A site built largely from loops poses a mixed chemical problem: exposed backbone groups need hydrogen-bond partners, while the side chains between them offer nonpolar surface to cover. Such is the site considered here on Ivy, the inhibitor of lysozyme from Ancylobacter.

Target sequence: MQAAARLALVLAVGGTLHASPTQAQGTMPARPHLYELISREPYRSTWNRLIAPVLKNDRWLKGARGVWVPLQPVALNGVRVNIYVLCKPTGCVYGKISAIFAADGHRAYGAFRNATGTQILGSPPLAEHKALLAALH

Starting minibinder, 74 residues: STVDEIEALLKKYIGDDKKFMEVVNYLYYKAKELPSLEEGKELFRIMYKYYKKKFGGDENDEEIEDDMEAFFAQ

Here is the predicted structure of the unmutated complex.
């Protein structure tokens, strides 16, 4: 297995391994991974507030240190919305979160599932609530 | 060996959070695409070994094995 050469080719293709079809639109930049998005404000602070209720028991959520699960954007009330899905590296059964950020990055909504159950984060409106739960499947 | 090459790659980027996570994500999904189930499981275990070394882990070996079985059964 020539992981170094194949990895370089995969990274050069701009994360299209599991990306939605929107990344194939030519000149538009690829959607950033969640860990890249939350490396800067306001997304960093917004993410930290969103995960605060579950962080003690699921520290992998800090800095989004998980496996990115690609999901195509969904239409919510006529607007395309990116849903970020992240799994615990041992597997999605042990931890999975879906998240939506407002366009300005100052608000987020999420749904978190682990072995103990499912929690809704950030008081999402109904459409976001349904989409966040559906993204956990 | 291929294992040595994968370990060298993980070691190379272990100090760079973003590149390391990109490698982890690549290996996580690549493992399922390998033609040999046992090769895929070996790759998964190597990837997780270095993830745990970098970030620490709460998972025990039984949880990891259960997830591998579910992941490869999909």
């Amino acid at each position: 297995m020539q992981a170094a050469a194949r990895l370089a080719l995969v990274l050069a293709v701009g994360g299209t391994l599991h990306a939605s079809p929107t990344q194939a639109q030519g000149t538009m930049p690829a959607r950033p991974h969640l860990y890249e998005l939350i490396s800067r404000e306001p997304y960093r602070s917004t993410w930290n507030r969103l995960i605060a209720p579950v962080l003690k028991n699921d520290r992998w959520l800090k800095g989004a240190r998980g496996v990115w699960v690609p999901l195509q954007p969904v239409a919510l009330n006529g607007v395309r919305v990116n849903i970020y899905v992240l799994c615990k590296p041992t597997g999605c059964v042990y931890g999975k979160i879906s998240a939506i950020f407002a366009a300005d990055g100052h608000r987020a909504y999420g749904a978190f599932r682990n072995a103990t159950g499912t929690q809704i984060l950030g008081s999402p409106p109904l459409a976001e609530h349904k989409a966040l739960l559906a993204a956990l499947h | 060996s291929t294992v040595d090459e994968i370990e060298a790659l993980l070691k190379k980027y272990i100090g760079d959070d973003k590149k390391f996570m990109e490698v982890v994500n690549y290996l996580y999904y690549k493992a399922k695409e390998l033609p040999s189930l046992e090769e895929g499981k070996e790759l998964f275990r190597i990837m997780y070994k270095y993830y745990k070394k970098k970030f620490g882990g709460d998972e025990n070996d039984e949880e990891i094995e259960d997830d591998m079985e579910a992941f490869f059964a999909q």

All structures and binding effects below come from calculation, not experiment.

The binder's second helix lies along the target loop from Arg65 to Trp68 and reaches the target's Tyr35 and Glu36. Its third and fourth helices meet another target loop, Lys88 to Gly91, and the helical Tyr94 beyond it. Each mutant is made from the baseline, the best design so far, and compared with it.

With N25D and Y26A, predicted affinity falls sharply. Binder Asn25 hydrogen-bonds to the backbone of target Gly66 and Trp68, whereas binder Tyr26 only grazes target Arg6. Aspartate cannot donate hydrogen bonds as an amide does, a plausible cause, but the mutant has no reliable pose and the substitutions are not separated.

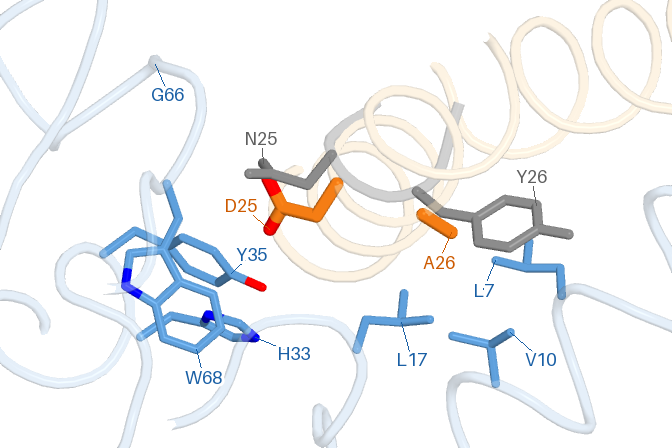
N25D and Y26A overlaid on the earlier pose near target Tyr35, Gly66 and Trp68, with old side chains gray, new ones orange and target residues blue. Throughout, dashed lines are the polar contacts of just the one model drawn; the text counts only contacts that most of the models share.

D67M, in the fourth helix, raises predicted affinity and becomes the baseline. The aspartate rests against target Thr90, Gly91 and Tyr94 and hydrogen-bonds to the Gly91 backbone. Methionine gives up Gly91 but keeps the others, and its flexible nonpolar chain may suit the threonine methyl and tyrosine ring better than a charge does. As the binder shifts, its Tyr28 gains target Pro89, its Met21 leaves target Tyr35, and its Glu59 leaves target Lys88 and Thr90.

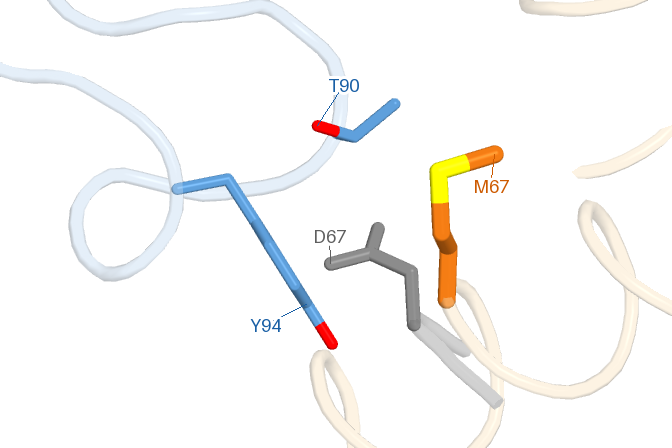
D67M beside target Thr90 and Tyr94, with the old binder overlaid on the new pose.

Combining E59D, D66K and A70V raises predicted affinity again, and all are carried forward. Binder position 59 has no stable partner either way, position 66 still only brushes target Tyr94, and position 70 still leans on it. Valine could cover more of that ring than alanine, but the pose moves and no single substitution can take the credit.

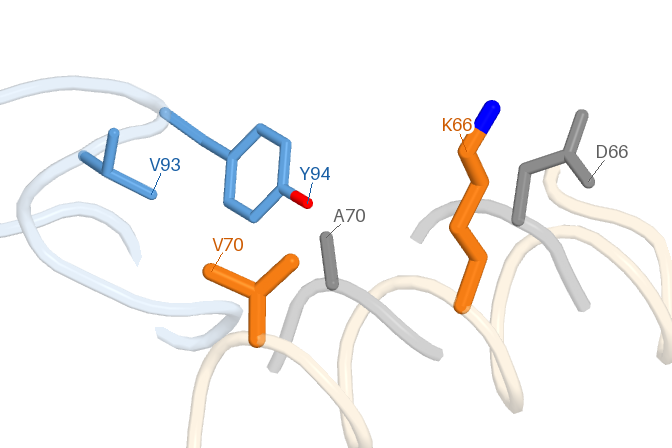
A70V and D66K near target Val93 and Tyr94.

For Y28I with V70N, predicted affinity falls steeply. Binder Tyr28 bridges the target loops, touching Val67, Pro89 and Gly91; the shorter isoleucine reaches only Val67. Binder Asn70 adds a hydrogen bond to target Tyr94, while binder Phe44 loses target Thr90. The broken bridge is a reasonable suspect, though a polar residue at 70 may also cost something.

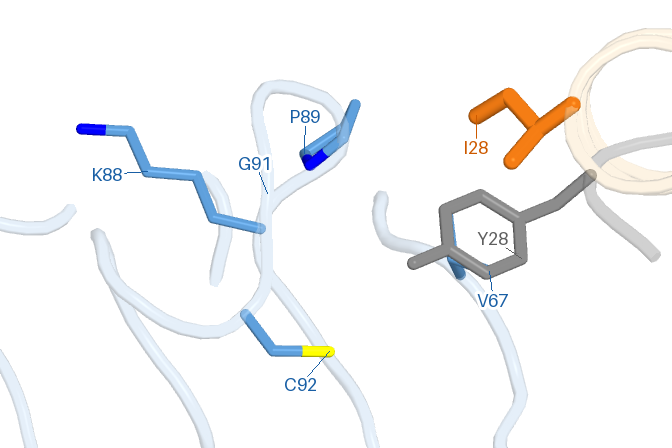
Y28I among target Val67, Pro89 and Gly91.

The mutant carrying F44R and M67L shows a large fall in predicted affinity. In the baseline, binder Phe44 and Met67 both lie against target Thr90. A new charge or a branched chain could disturb that patch, but the mutant cannot be placed with confidence.

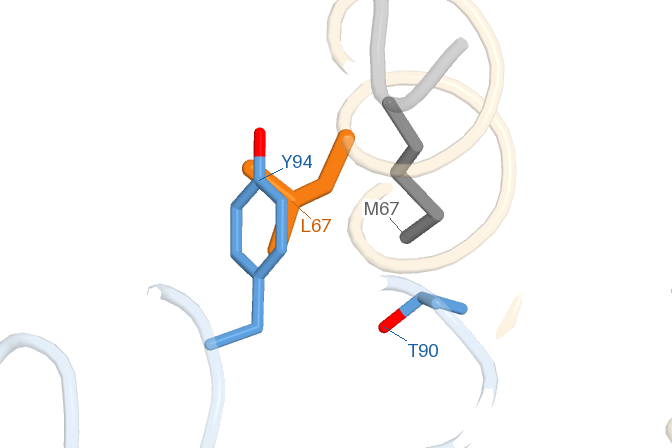
M67L overlaid on the earlier pose beside target Thr90 and Tyr94.

F44K alone also sends predicted affinity far down, leaving no dependable pose. Here the loss belongs to one position in the third helix. Trading the ring beside target Thr90 for a cation probably sacrifices packing and puts a charge where water has limited access, which could apply to arginine too.

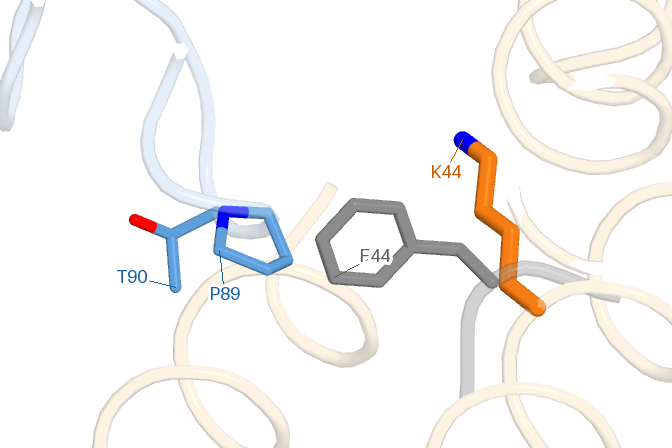
F44K next to target Pro89 and Thr90.

Predicted affinity falls heavily with M21Y. Binder Met21, in the second helix, fits against target Arg65 and Gly66. Methionine can bend to follow a loop, whereas a broad, rigid ring may not fit, although there is no trustworthy mutant pose to confirm this.

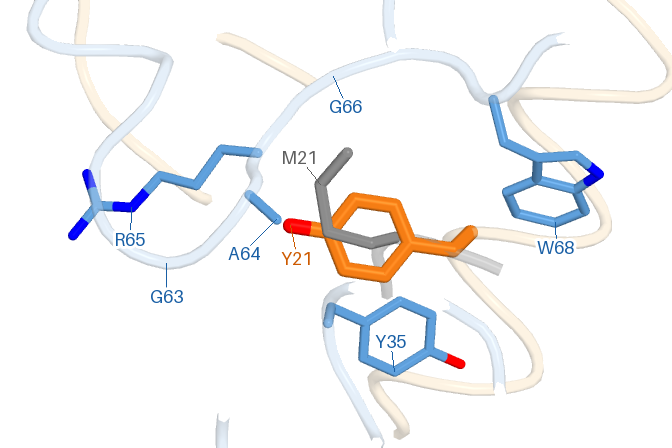
M21Y near target Tyr35, Arg65 and Gly66.

Together, E22R, Y28F and V70F lower predicted affinity greatly. Binder Glu22 touches target Tyr35 and sits near the like charge of target Glu36, so arginine looks attractive on paper. Yet the mutant also removes the hydroxyl of binder Tyr28 and enlarges the residue facing target Tyr94. No convincing pose emerges, and the blame cannot be assigned.

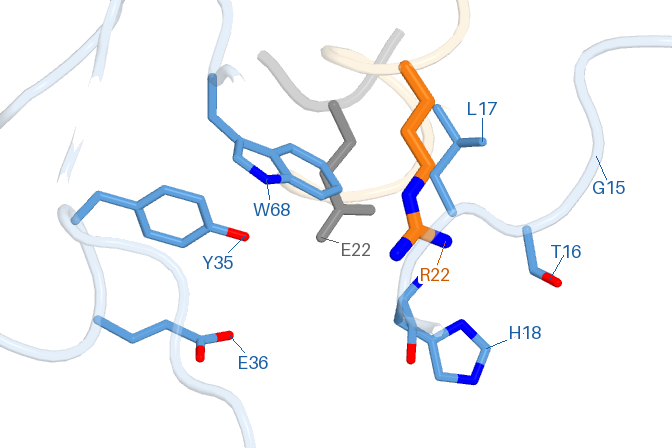
E22R near target Tyr35, Glu36 and Trp68.

With N25T, predicted affinity falls. Threonine keeps the hydrogen bond to the backbone of target Trp68 but loses the one to Gly66. Gains elsewhere, binder Met21 against target Tyr35 and binder Tyr28 bonding to the backbone of target Cys92, do not compensate. Asparagine's amide seems to have the reach and geometry to span this stretch of backbone.

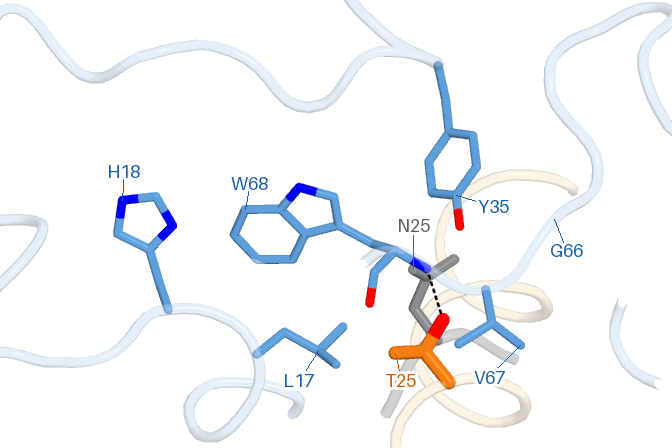
N25T beside target Gly66, Val67 and Trp68.

E5D leaves predicted affinity essentially unchanged, and the baseline stays. Although the pose shifts, neither acid at this first-helix position makes lasting contact with the target.

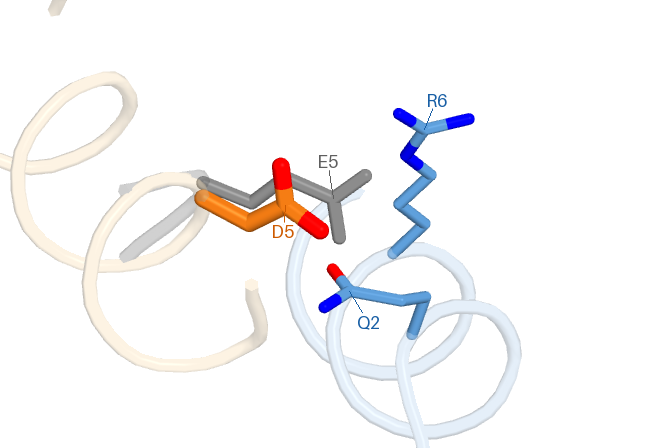
E5D near target Gln2 and Arg6, with the old binder overlaid on the new pose.

M67F brings a steep fall in predicted affinity. The ring contacts target Thr90 and Gly91 but gives up Tyr94. In the altered pose, binder Tyr48 gains target Pro89 and binder Glu63 gains target Tyr94, but binder Tyr28 loses target Pro89 and Gly91, and binder Asn25 loses target Val67. Being nonpolar is apparently not enough at binder position 67: an unsuitable shape can displace contacts across the interface.

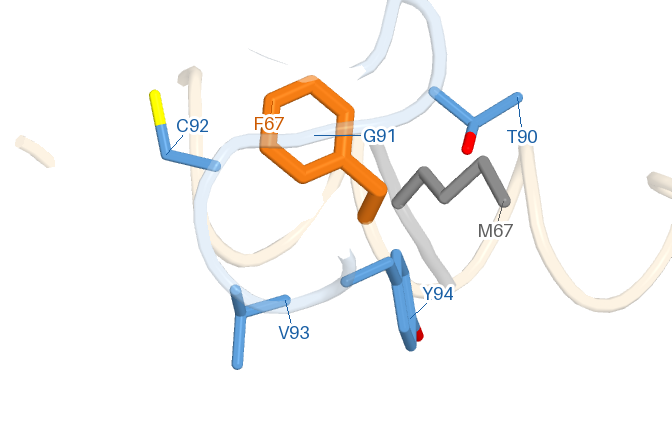
M67F by target Thr90, Gly91 and Tyr94, with the old binder overlaid on the new pose.

Predicted affinity rises with F44Y, which joins the baseline. Tyrosine preserves the ring's contact with target Thr90 and adds a hydrogen bond to that residue's backbone. The pose adjusts, and binder Tyr28 also bonds to the backbone of target Cys92. The contrast with lysine suggests that polarity helps here when it is uncharged and carried on the existing ring.

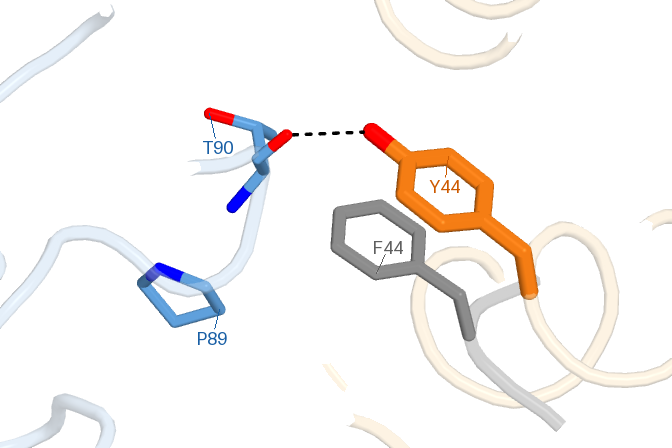
F44Y next to target Pro89 and Thr90.

When M21D, M67Y and V70M are combined, predicted affinity falls sharply and the pose becomes uncertain. A short acid replaces the methionine lying on target Arg65 and Gly66, while both binder residues resting on target Tyr94 grow. Tyrosine at 67 may share phenylalanine's difficulty, but any of these substitutions could contribute.

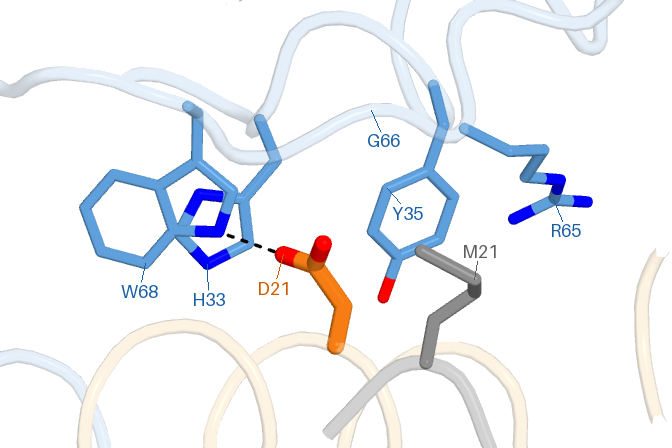
M21D near target Tyr35, Arg65 and Gly66.

Y51M causes a large fall in predicted affinity. From the third helix, binder Tyr51 lies against target Arg65 and Pro89 and hydrogen-bonds to the Arg65 backbone. Methionine has neither the flat ring nor the hydroxyl, and without a credible mutant pose it is unclear which matters more.

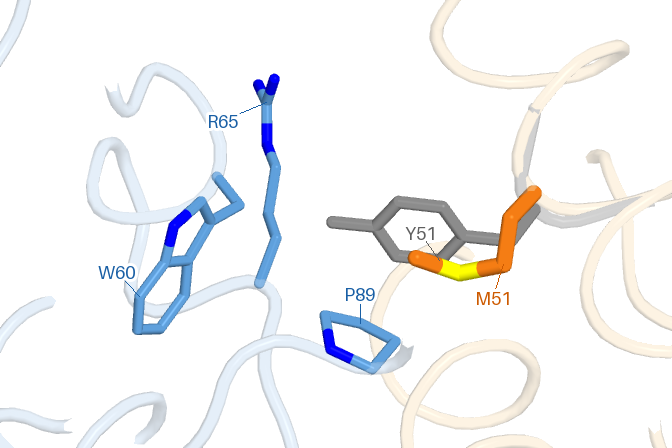
Y51M overlaid on the earlier pose among target Trp60, Arg65 and Pro89.

With L27A and K66V, predicted affinity rises, and both are kept. Binder position 27 has no consistent target partner before or after, and position 66 still only skims target Tyr94. The pose shifts, but the contacts do not explain the gain.

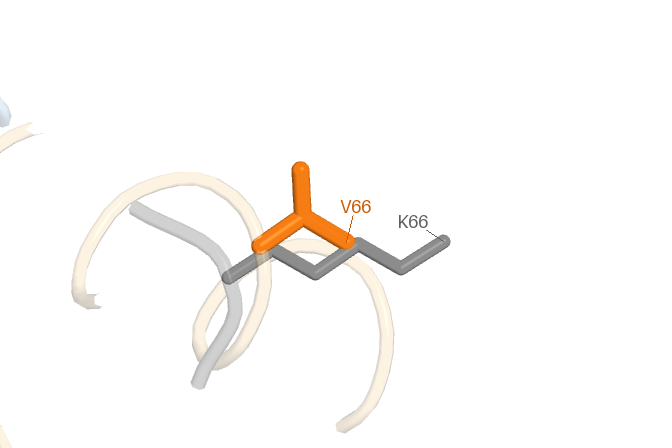
K66V, with no target residue near enough to draw.

The mutant with N25Q, Y28L and M67Q falls in predicted affinity. Binder Gln25, like threonine, bonds to the backbone of target Trp68 but misses Gly66. Binder Leu28 scarcely reaches target Val67 and Pro89, while binder Gln67 retains methionine's partners and adds a hydrogen bond to target Thr90. As the binder moves, its Tyr29 loses target Val67 and Trp68, and its loop at Gly57 and Asp58 picks up the target's Asp58 and Arg59. The new polar contacts seem not to repay the central losses, though the individual effects remain entangled.

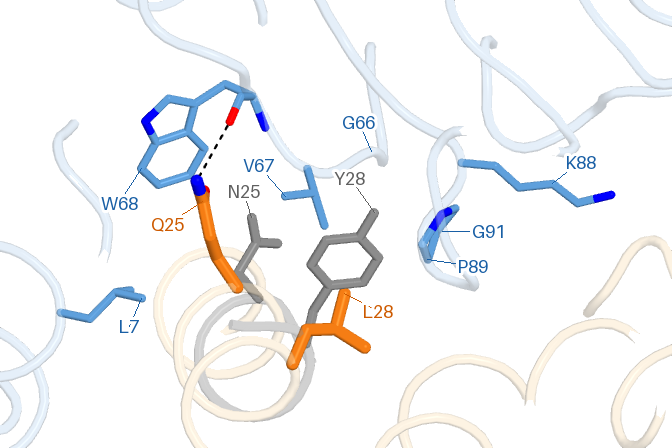
N25Q and Y28L among target Gly66, Val67, Trp68 and Pro89.

The best design overall is the baseline reached with L27A and K66V. Relative to the start it carries L27A, F44Y, E59D, D66V, D67M and A70V; its predicted affinity is far higher, and its interface is confidently modelled.

Final sequence: STVDEIEALLKKYIGDDKKFMEVVNYAYYKAKELPSLEEGKELYRIMYKYYKKKFGGDDNDEEIEVMMEVFFAQ

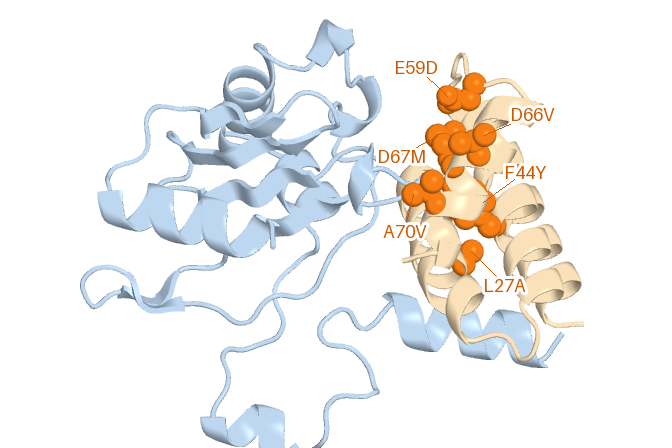
The whole final complex, with the target pale blue, the binder pale orange and side chains that differ from the start as orange spheres.

The predictions favor a binder that holds both target loops through close packing and hydrogen bonds to their backbone. Along the target's Arg65 to Trp68, they favor a flexible methionine at binder position 21, asparagine at 25 and tyrosine at 51, supported by binder Tyr29, which is never varied. Tyrosine at binder position 28 bridges the loops, though its replacements appear only alongside other substitutions. Around target Thr90 and Tyr94, they favor tyrosine at binder position 44, methionine at 67 and, less certainly, valine at 70. Binder Lys18 adds a salt bridge to target Glu36 whose worth is untested. The binder changes to avoid are a positive charge at 44, aromatic bulk at 21 or 67, loss of the tyrosine at 51, and a side chain at 25 that cannot bond to both target Gly66 and Trp68.